# Shaping a minibinder against an AcrR-family regulator

The starting design was an 83-residue helical minibinder that lay against an AcrR-family DNA-binding transcriptional regulator from Gammaproteobacteria. Every structure and binding outcome described here was computed rather than measured.

Target sequence: MQQTTGRGNQTYHHGDLRAALLEAAAQRIESQGVDALSLRKLADDVGVSRSALYHHFRDKNALLNAVAARGFEQWIAISKARANSPDMTPEERLGQFVHGYIHWSASNPQLYDLMFGRPIWKTGQADDQLKEIAYPAFQFMLNKITQWQQEGIIAQSMPALRQTQVIWATLHGLARLIIDGVYADSEHIDDMCDCTVAMLLKRG

Starting binder sequence: SSEDEELLKRGRAAKKEYEENGVSPKEIIATILSKEDVVRILEALQDDDSDEADKLYDFGMRLLQYSGPESSKVAEAFLDKHS

Backbone model:
């Protein structure tokens, strides 16, 4: 594998190029939004031919699906690290999960919208690879909710599947409202997370 | 050229049909814009850096990539020529 830096073109190996394109796309999406993303300009920015870019991503939708899939992978990795700290009580792990979800979403608003919003899911353009990555994210949440029910910190009075669906709807709704600017003052994000945690603790 | 300007106008109209009426890439190639028409549109857009041109370029590539194996080969040849 070889990568050069300098004026003009850079040469990338196949695996390195795909990762570089995804990183550049994610950065442009976050700074300028999905609608402004251009495959031609992305190839130019990374320093590769348009032929090389289209070899990896047949069109803009394929690239957007890959960026969303990368977002789910990152979210799962961060959530696992926070949820599995051995130095925390189960209540503290729930808190880290809620705070982590909301702060990650607030810090990555365009990526969050791509992962959960209308650009891909409404149009039916989510590909099988994205679905394969998105289902493990839900499964991870379901496993954690089931575990917290078994540990006695979340109510056991309803099926874990239904609790997970409602908890995710709650987190998504809060994240969406924060991203959309409904709340004028971001200083209250931690307070809203604390209230969410309080609502989840042993509430039947 | 005047012909390029007319092709670009037809390209934008085809894009509107795709987005608003759900006409498939394959149907567009069969009935509205030939593979050759699309290549000429892409060539005309090569030096146009506007956001509108980028969107039309992406649409042209999508038409070629999703209209069957012969159209996909045309897309590959175009990219090789301009790589």
């Amino acid at each position: 594998m070889q990568q050069t830096t300098g004026r003009g073109n850079q040469t990338y190996h196949h695996g390195d190029l795909r990762a570089a394109l995804l990183e550049a796309a994610a950065q442009r999406i976050e700074s300028q939004g999905v609608d402004a993303l251009s495959l031609r300009k992305l190839a130019d920015d990374v320093g590769v031919s348009r032929s090389a870019l289209y070899h990896h991503f047949r069109d803009k939708n394929a690239l957007l699906n890959a960026v969303a899939a990368r977002g789910f992978e990152q979210w799962i990795a961060i959530s696992k690290a926070r949820a599995n700290s051995p130095d925390m009580t189960p209540e503290e792990r729930l808190g880290q999960f809620v705070h982590g979800y909301i702060h990650w979403s607030a810090s990555n608003p365009q990526l969050y919208d791509l992962m959960f919003g209308r650009p891909i899911w409404k149009t039916g353009q989510a590909d099988d690879q994205l679905k394969e990555i998105a289902y493990p994210a839900f499964q991870f949440m379901l496993n954690k909710i089931t575990q917290w029910q078994q540990e006695g910190i979340i109510a056991q009075s309803m099926p874990a599947l239904r609790q997970t669906q409602v908890i995710w709807a709650t987190l998504h709704g809060l994240a969406r409202l924060i991203i959309d600017g409904v709340y004028a003052d971001s200083e209250h994000i931690d307070d809203m997370c604390d209230c969410t945690v309080a609502m989840l603790l042993k509430r039947g | 050229s005047s012909e390029d300007e007319e092709l670009l106008k037809r390209g934008r109209a085809a894009k509107k049909e795709y987005e608003e009426n759900g006409v498939s890439p394959k149907e567009i190639i069969a009935t509205i814009l030939s593979k050759e028409d699309v290549v000429r549109i892409l060539e005309a857009l090569q030096d146009d850096d506007s956001d509108e041109a980028d969107k039309l370029y992406d649409f042209g590539m999508r038409l070629l990539q999703y209209s069957g194996p012969e159209s996909s080969k045309v897309a590959e040849a175009f990219l090789d020529k301009h790589s």

The binder's fourth helix formed most of the interface. At one end, its Asp51 and Asp54 faced a basic patch containing target Arg40 and Lys41. In the middle, its Tyr57 and Met61, joined by Leu79 from the fifth helix, gathered around target Tyr54. At the other end, binder Arg62, Gln65 and Tyr66 met the target loop carrying Arg58 and Asp59.

## The rim of the interface

Serine in place of binder Ala53, together with proline in place of Lys55, was predicted to weaken binding. The original residues only grazed target Arg40 and Asp35, respectively, yet the variant could not be placed reliably on the target. Proline may have disturbed the fourth helix, although its effect could not be separated from the serine's.

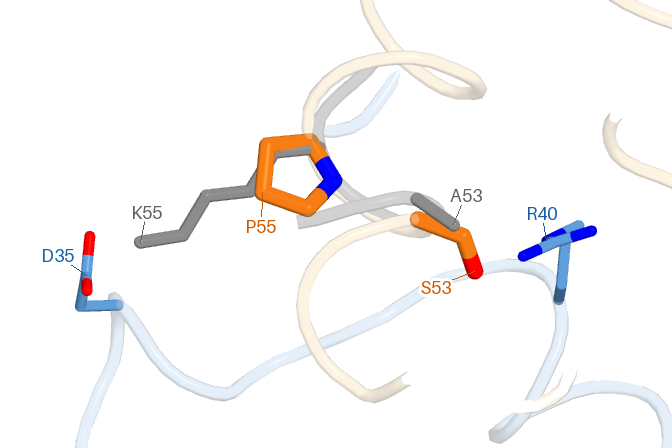
Serine in place of Ala53 and proline in place of Lys55, laid onto the earlier pose near target Asp35 and Arg40, with old side chains gray, new ones orange and target residues blue. Each close-up shows one of several predicted models, with close polar atoms joined by dashes; the text counts only contacts that most of the models share.

Taken alone, histidine in place of binder Asp80 gave a design expected to bind less tightly than the start, which remained the running best. This fifth-helix aspartate had only brushed target Ser51, too slight a contact to explain why the variant's placement became uncertain.

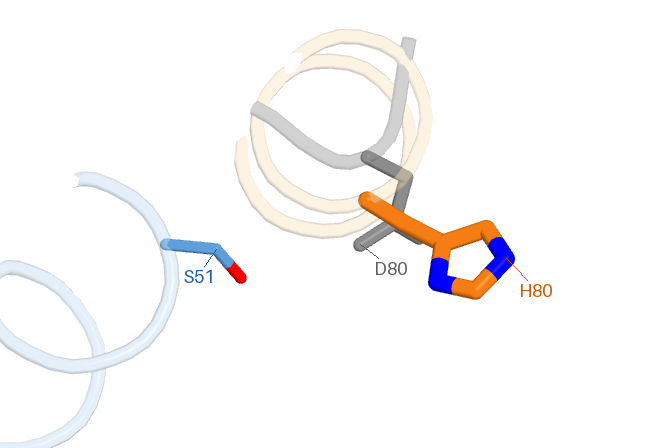
Histidine in place of Asp80, near target Ser51.

## Around target Tyr54 and the Arg58 loop

Incorporating asparagine in place of binder Gln65 and lysine in place of Ser72 boosted predicted affinity, making this design the running best. Gln65 had hydrogen-bonded to target Arg58 through its own backbone, whereas Asn65 bonded to the arginine's backbone and still rested against it. Lys72 also reached that arginine, which the serine had hardly met, and binder Asp58 and Arg62 settled against target Asp59. A closer fit along the loop may have outweighed the repulsion between lysine and arginine, but neither substitution could be credited separately.

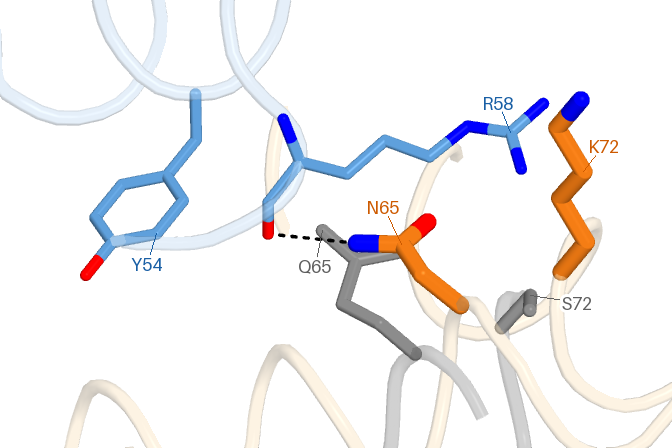
Asparagine in place of Gln65 and lysine in place of Ser72, with target Tyr54 and Arg58.

Scoring serine in place of binder Gln46 with glutamine in place of Met61 suggested far poorer binding, and the prediction gave no dependable arrangement. Gln46 had only skimmed target Arg40 and Arg50, while Met61 had lain against target Tyr54. Putting a polar amide beside that ring was the likelier cause, though untested alone.

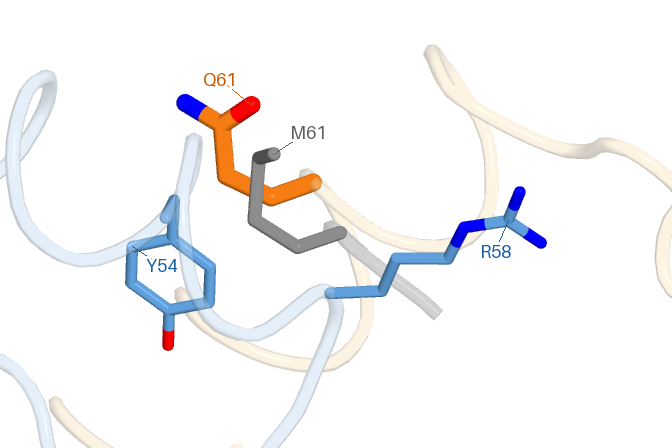
Glutamine in place of Met61, laid onto the earlier pose beside target Tyr54 and Arg58.

What aspartate in place of binder Glu76 did to predicted binding was strengthen it, and the substitution was carried forward. The glutamate had no steady partner, but the aspartate formed a salt bridge with target Arg58, and binder Asp80 gained a hydrogen bond to target His55. The shorter side chain apparently positioned the same charge more usefully.

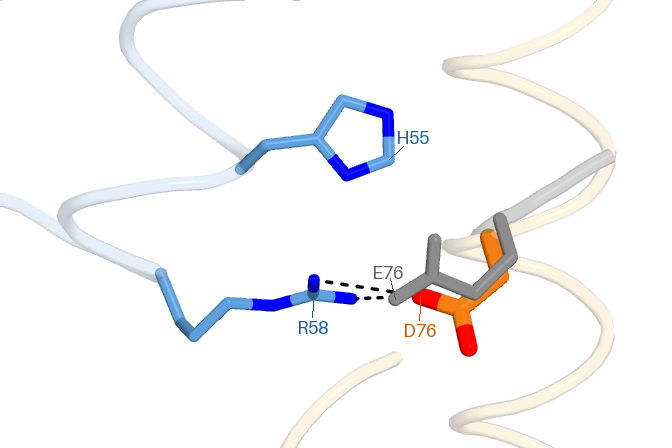
Aspartate in place of Glu76, with target His55 and Arg58.

On its own, phenylalanine in place of binder Tyr66 gave a design expected to bind about as tightly as the running best, so tyrosine stayed. The tyrosine had leaned on target Asp59, and the phenylalanine met both Asp59 and Arg58, suggesting that the hydroxyl mattered little.

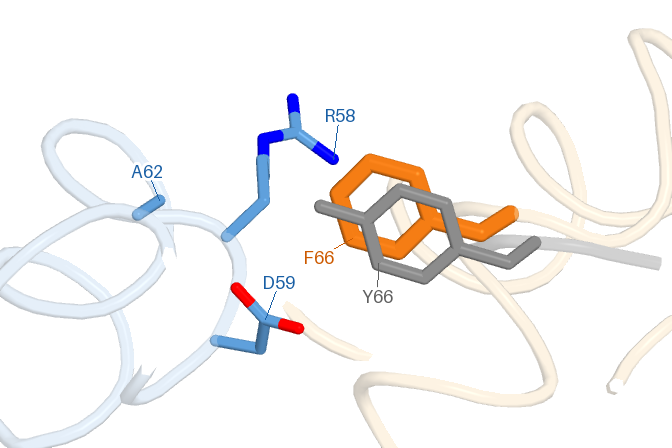
Phenylalanine in place of Tyr66, with target Arg58, Asp59 and Ala62.

## The target's basic patch

Incorporating glutamate in place of binder Ala53 and glutamine in place of Asp54 did not appreciably alter predicted affinity, and neither was kept. Position 53 went from grazing target Arg40 to having no steady contact. Asp54 had hydrogen-bonded to target Ser38 and formed salt bridges with Arg40 and Lys41; Gln54 instead rested on target Arg40 and hydrogen-bonded to Arg50 and Tyr54. Nearby, binder Asp49 lost contacts while Asp48 gained salt bridges to target Arg40 and Arg50, perhaps compensating for the missing charge.

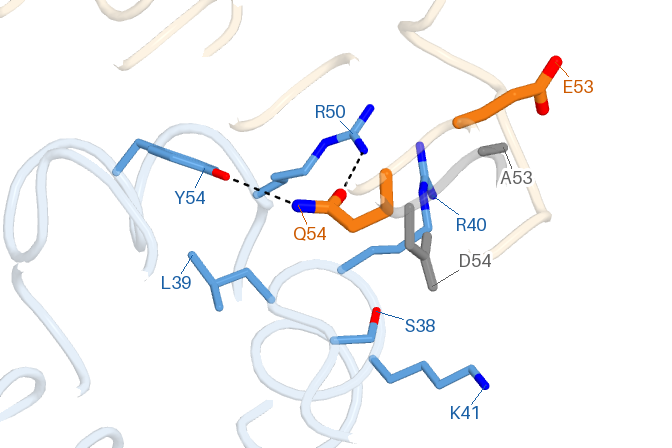
Glutamine in place of Asp54 and glutamate in place of Ala53, with target Ser38, Arg40, Lys41, Arg50 and Tyr54.

Modelling tryptophan in place of binder Asp51 with tyrosine in place of Ala75 suggested much poorer binding, with no trustworthy placement. Asp51 had formed a salt bridge with target Lys41, and Ala75 had scarcely reached target Arg58. The lost charge pair or the bulk of either ring could have been responsible.

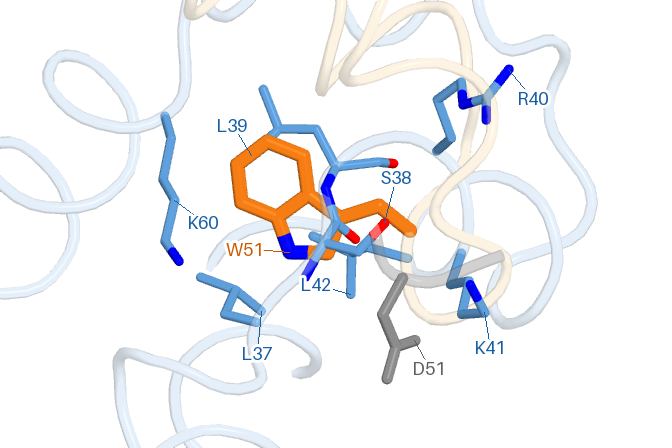
Tryptophan in place of Asp51, laid onto the earlier pose near target Leu37 through Leu42 and Lys60.

## Target His55 and the neighbouring loop

The predicted effect of glutamine in place of binder Asp76 was to strengthen binding, and this design became the running best. Position 76 traded its salt bridge with target Arg58 for a hydrogen bond to target His55, a plausible match for an amide that can both donate and accept. Across the interface, binder Asp49 engaged target Arg40 through a salt bridge, packing and a backbone hydrogen bond, replacing earlier backbone bonds to the basic patch. The gain may therefore have reflected a wider adjustment in fit.

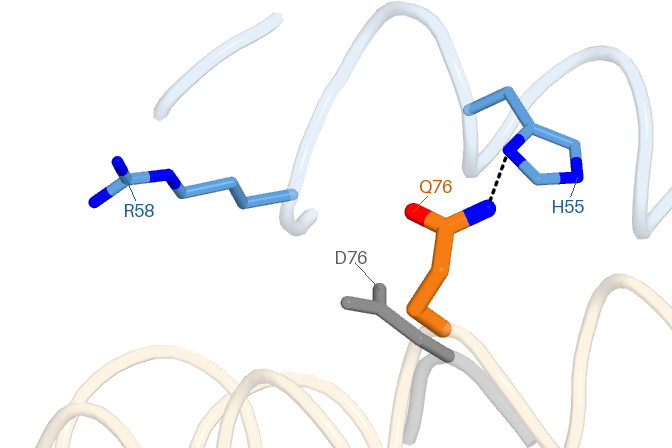
Glutamine in place of Asp76, with target His55 and Arg58.

Taken alone, glutamate in place of binder Asp58 gave a design predicted to bind far less tightly than the running best. The aspartate had hydrogen-bonded to target Tyr54 and the backbone of Lys60, despite sitting near the like charge of target Asp59. The glutamate went instead to the backbone of target Leu39. Since the charge was unchanged, length seemed to be what counted.

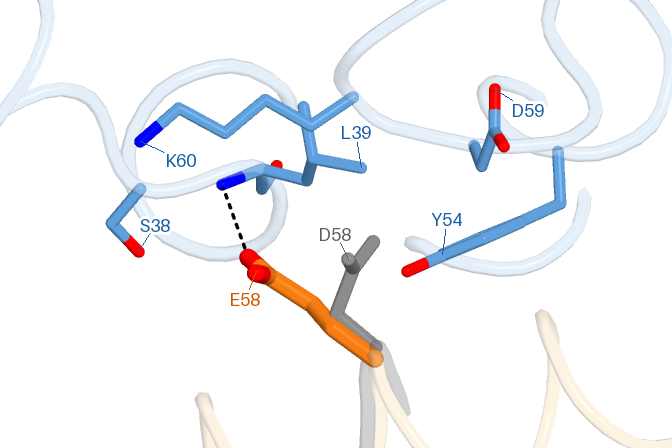
Glutamate in place of Asp58, with target Leu39, Tyr54, Asp59 and Lys60.

Incorporating lysine in place of binder Arg62 left computed affinity about the same, and arginine was retained. Both positive side chains lay against target Asp59 and formed a salt bridge with it, consistent with their being interchangeable here.

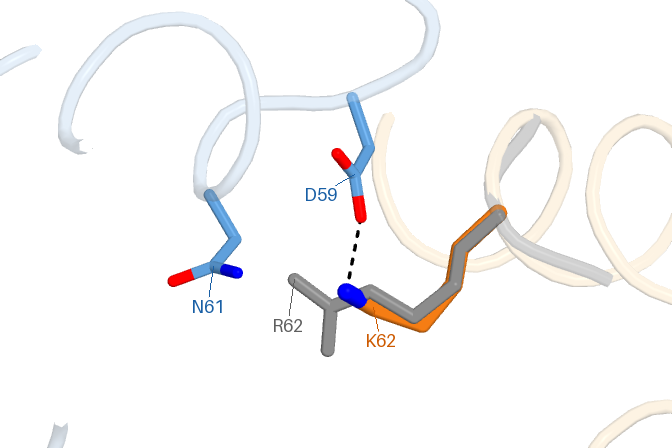
Lysine in place of Arg62, with target Asp59 and Asn61.

Scoring lysine in place of binder Tyr66 with tyrosine in place of Asp80 pointed to poorer predicted binding. Tyr66 had covered target Arg58 and Asp59, whereas the lysine only brushed Asp59. Tyr80 hardly met target His55, to which the aspartate had hydrogen-bonded. Either loss could have contributed.

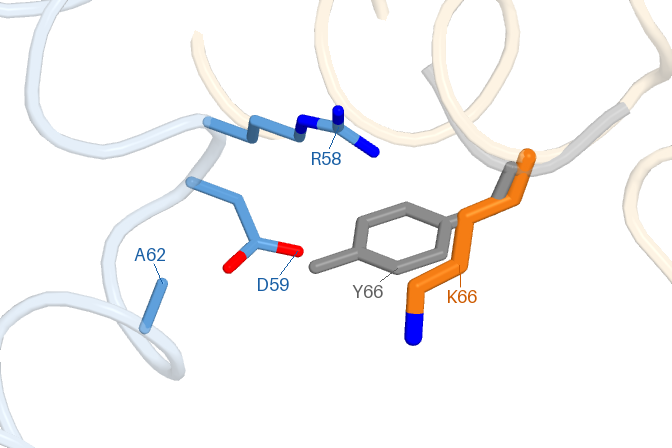
Lysine in place of Tyr66, with target Arg58, Asp59 and Ala62.

## The ends of the binder's fourth helix

What isoleucine in place of binder Tyr66 did to modelled binding was weaken it greatly. The ring's contacts with target Arg58 and Asp59 vanished, the isoleucine found no steady partner, and contacts at the distant basic patch shifted. Hydrophobicity alone seemed unable to replace the reach and flat face of a ring.

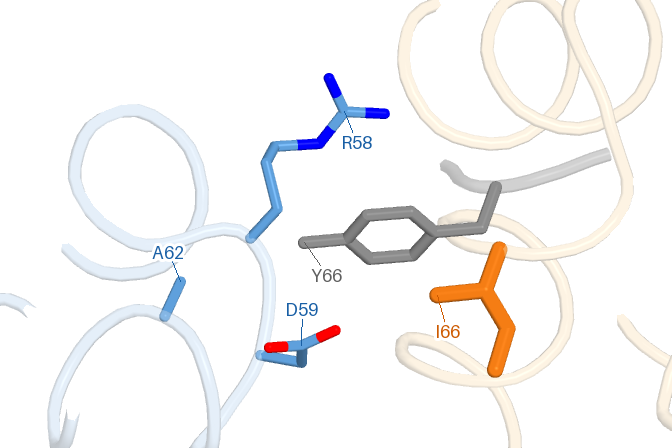
Isoleucine in place of Tyr66, with target Arg58, Asp59 and Ala62.

The design with histidine in place of binder Asp48 and lysine in place of Asp54 was expected to bind far less tightly than the running best, and its position was unresolved. Asp48 had only skimmed target Arg40, but Asp54 had formed salt bridges with target Arg40 and Arg50. A positive charge there was probably repelled where neutral glutamine had been tolerated, though losing Asp48 may also have removed a fallback partner for those arginines.

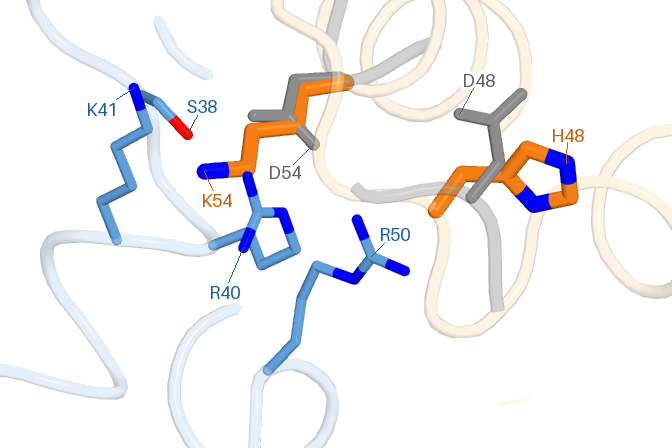
Lysine in place of Asp54 and histidine in place of Asp48, laid onto the earlier pose near target Ser38, Arg40, Lys41 and Arg50.

Incorporating glutamate in place of binder Tyr66 reduced predicted affinity. A ring resting on the target loop gave way to a negative charge near target Asp59, which likely added repulsion to the loss of packing.

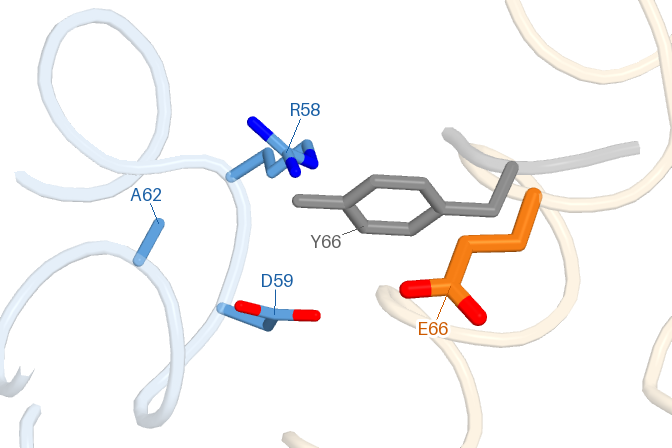
Glutamate in place of Tyr66, with target Arg58, Asp59 and Ala62.

## The central patch and its flanks

Modelling aspartate in place of binder Leu45 with glycine in place of Leu79 suggested far poorer binding and yielded no convincing complex. Leu45 had lightly touched target Arg50, while Leu79 had spanned target Ser51, Tyr54 and His55. Glycine removed that nonpolar surface and may have loosened the fifth helix, although the new charge in the third helix could also have hurt.

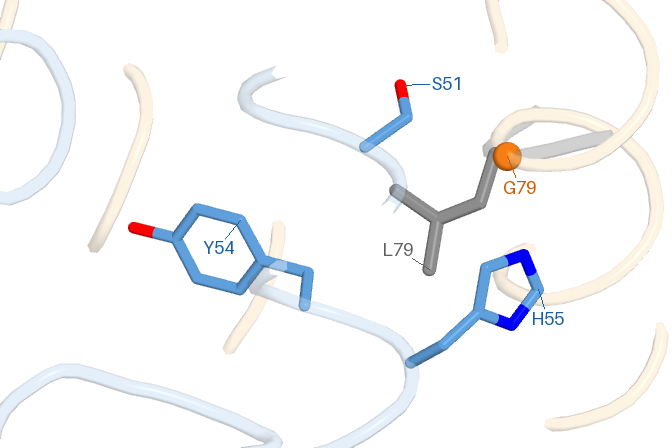
Glycine in place of Leu79, with target Ser51, Tyr54 and His55.

The computed effect of glutamine in place of binder Tyr57 with glutamate in place of Asn65 was to weaken binding sharply, leaving the binder's placement in doubt. Tyr57 had lain against target Arg50 and Tyr54, and Asn65 had bonded to the backbone of target Arg58. Losing the ring, the amide or both could account for the result.

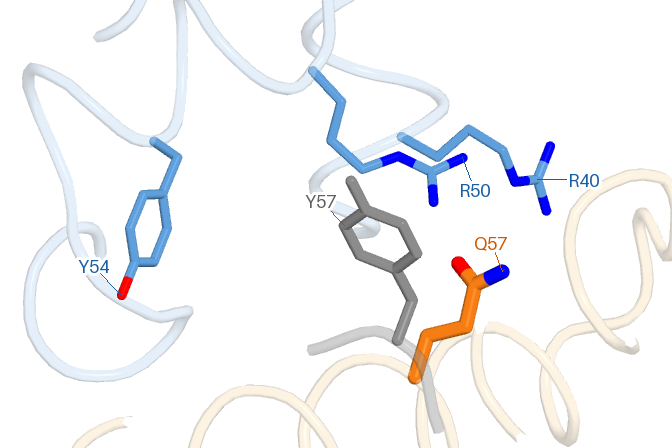
Glutamine in place of Tyr57, with target Arg40, Arg50 and Tyr54.

By itself, serine in place of binder Arg62 gave a design predicted to bind about as tightly as the running best, and it was not adopted. Serine kept contact with target Asp59, replacing the salt bridge with a hydrogen bond. A positive charge thus appeared optional here.

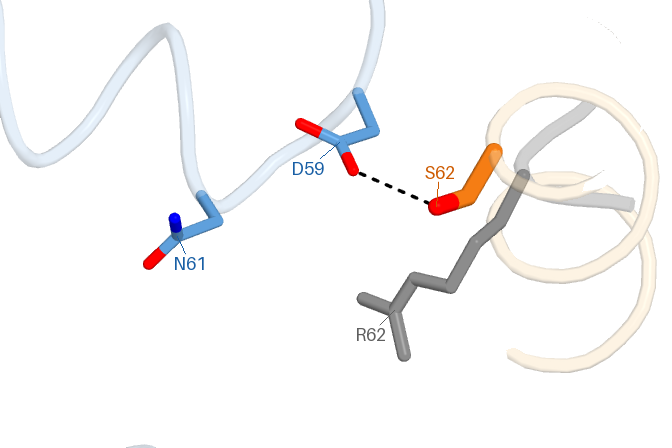
Serine in place of Arg62, with target Asp59 and Asn61.

## The whole interface

The best design overall carried asparagine in place of Gln65, lysine in place of Ser72 and glutamine in place of Glu76. It was predicted to bind far better than the start, with a confidently modelled interface.

Final binder sequence: SSEDEELLKRGRAAKKEYEENGVSPKEIIATILSKEDVVRILEALQDDDSDEADKLYDFGMRLLNYSGPESKKVAQAFLDKHS

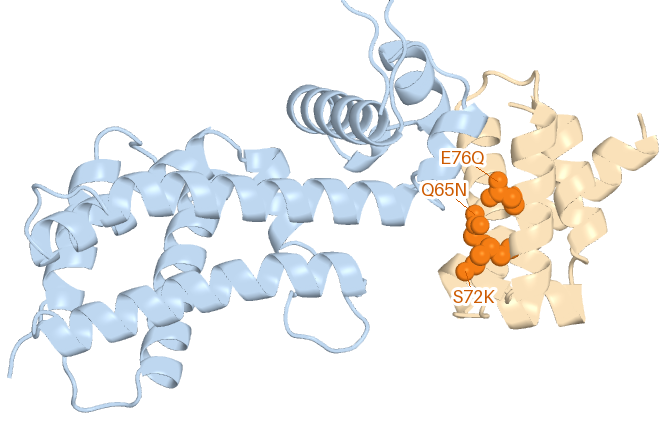
The final complex, with the target pale blue, the binder pale orange and the side chains that differ from the start as orange spheres.

The predictions favored a binder that surrounded target Tyr54 with aromatic or nonpolar side chains at positions 57, 61 and 79, and faced the basic patch with acids at 49, 51 and 54, although that evidence came from contacts and paired substitutions. Single substitutions argued more directly for a short aspartate at binder position 58, an aromatic ring at 66, glutamine over either acid at 76 and aspartate over histidine at 80. Binder Asn65 and Lys72 were favored as a pair beside target Arg58, while position 62 accepted arginine, lysine or serine as a partner for target Asp59.

The predictions disfavored lengthening binder Asp58 or replacing the ring at 66 with a branched aliphatic or charged side chain. More tentatively, they warned against proline within the fourth helix, positive charge at 54, bulky rings at 51 and 75, and polar residues or glycine in the cluster around target Tyr54.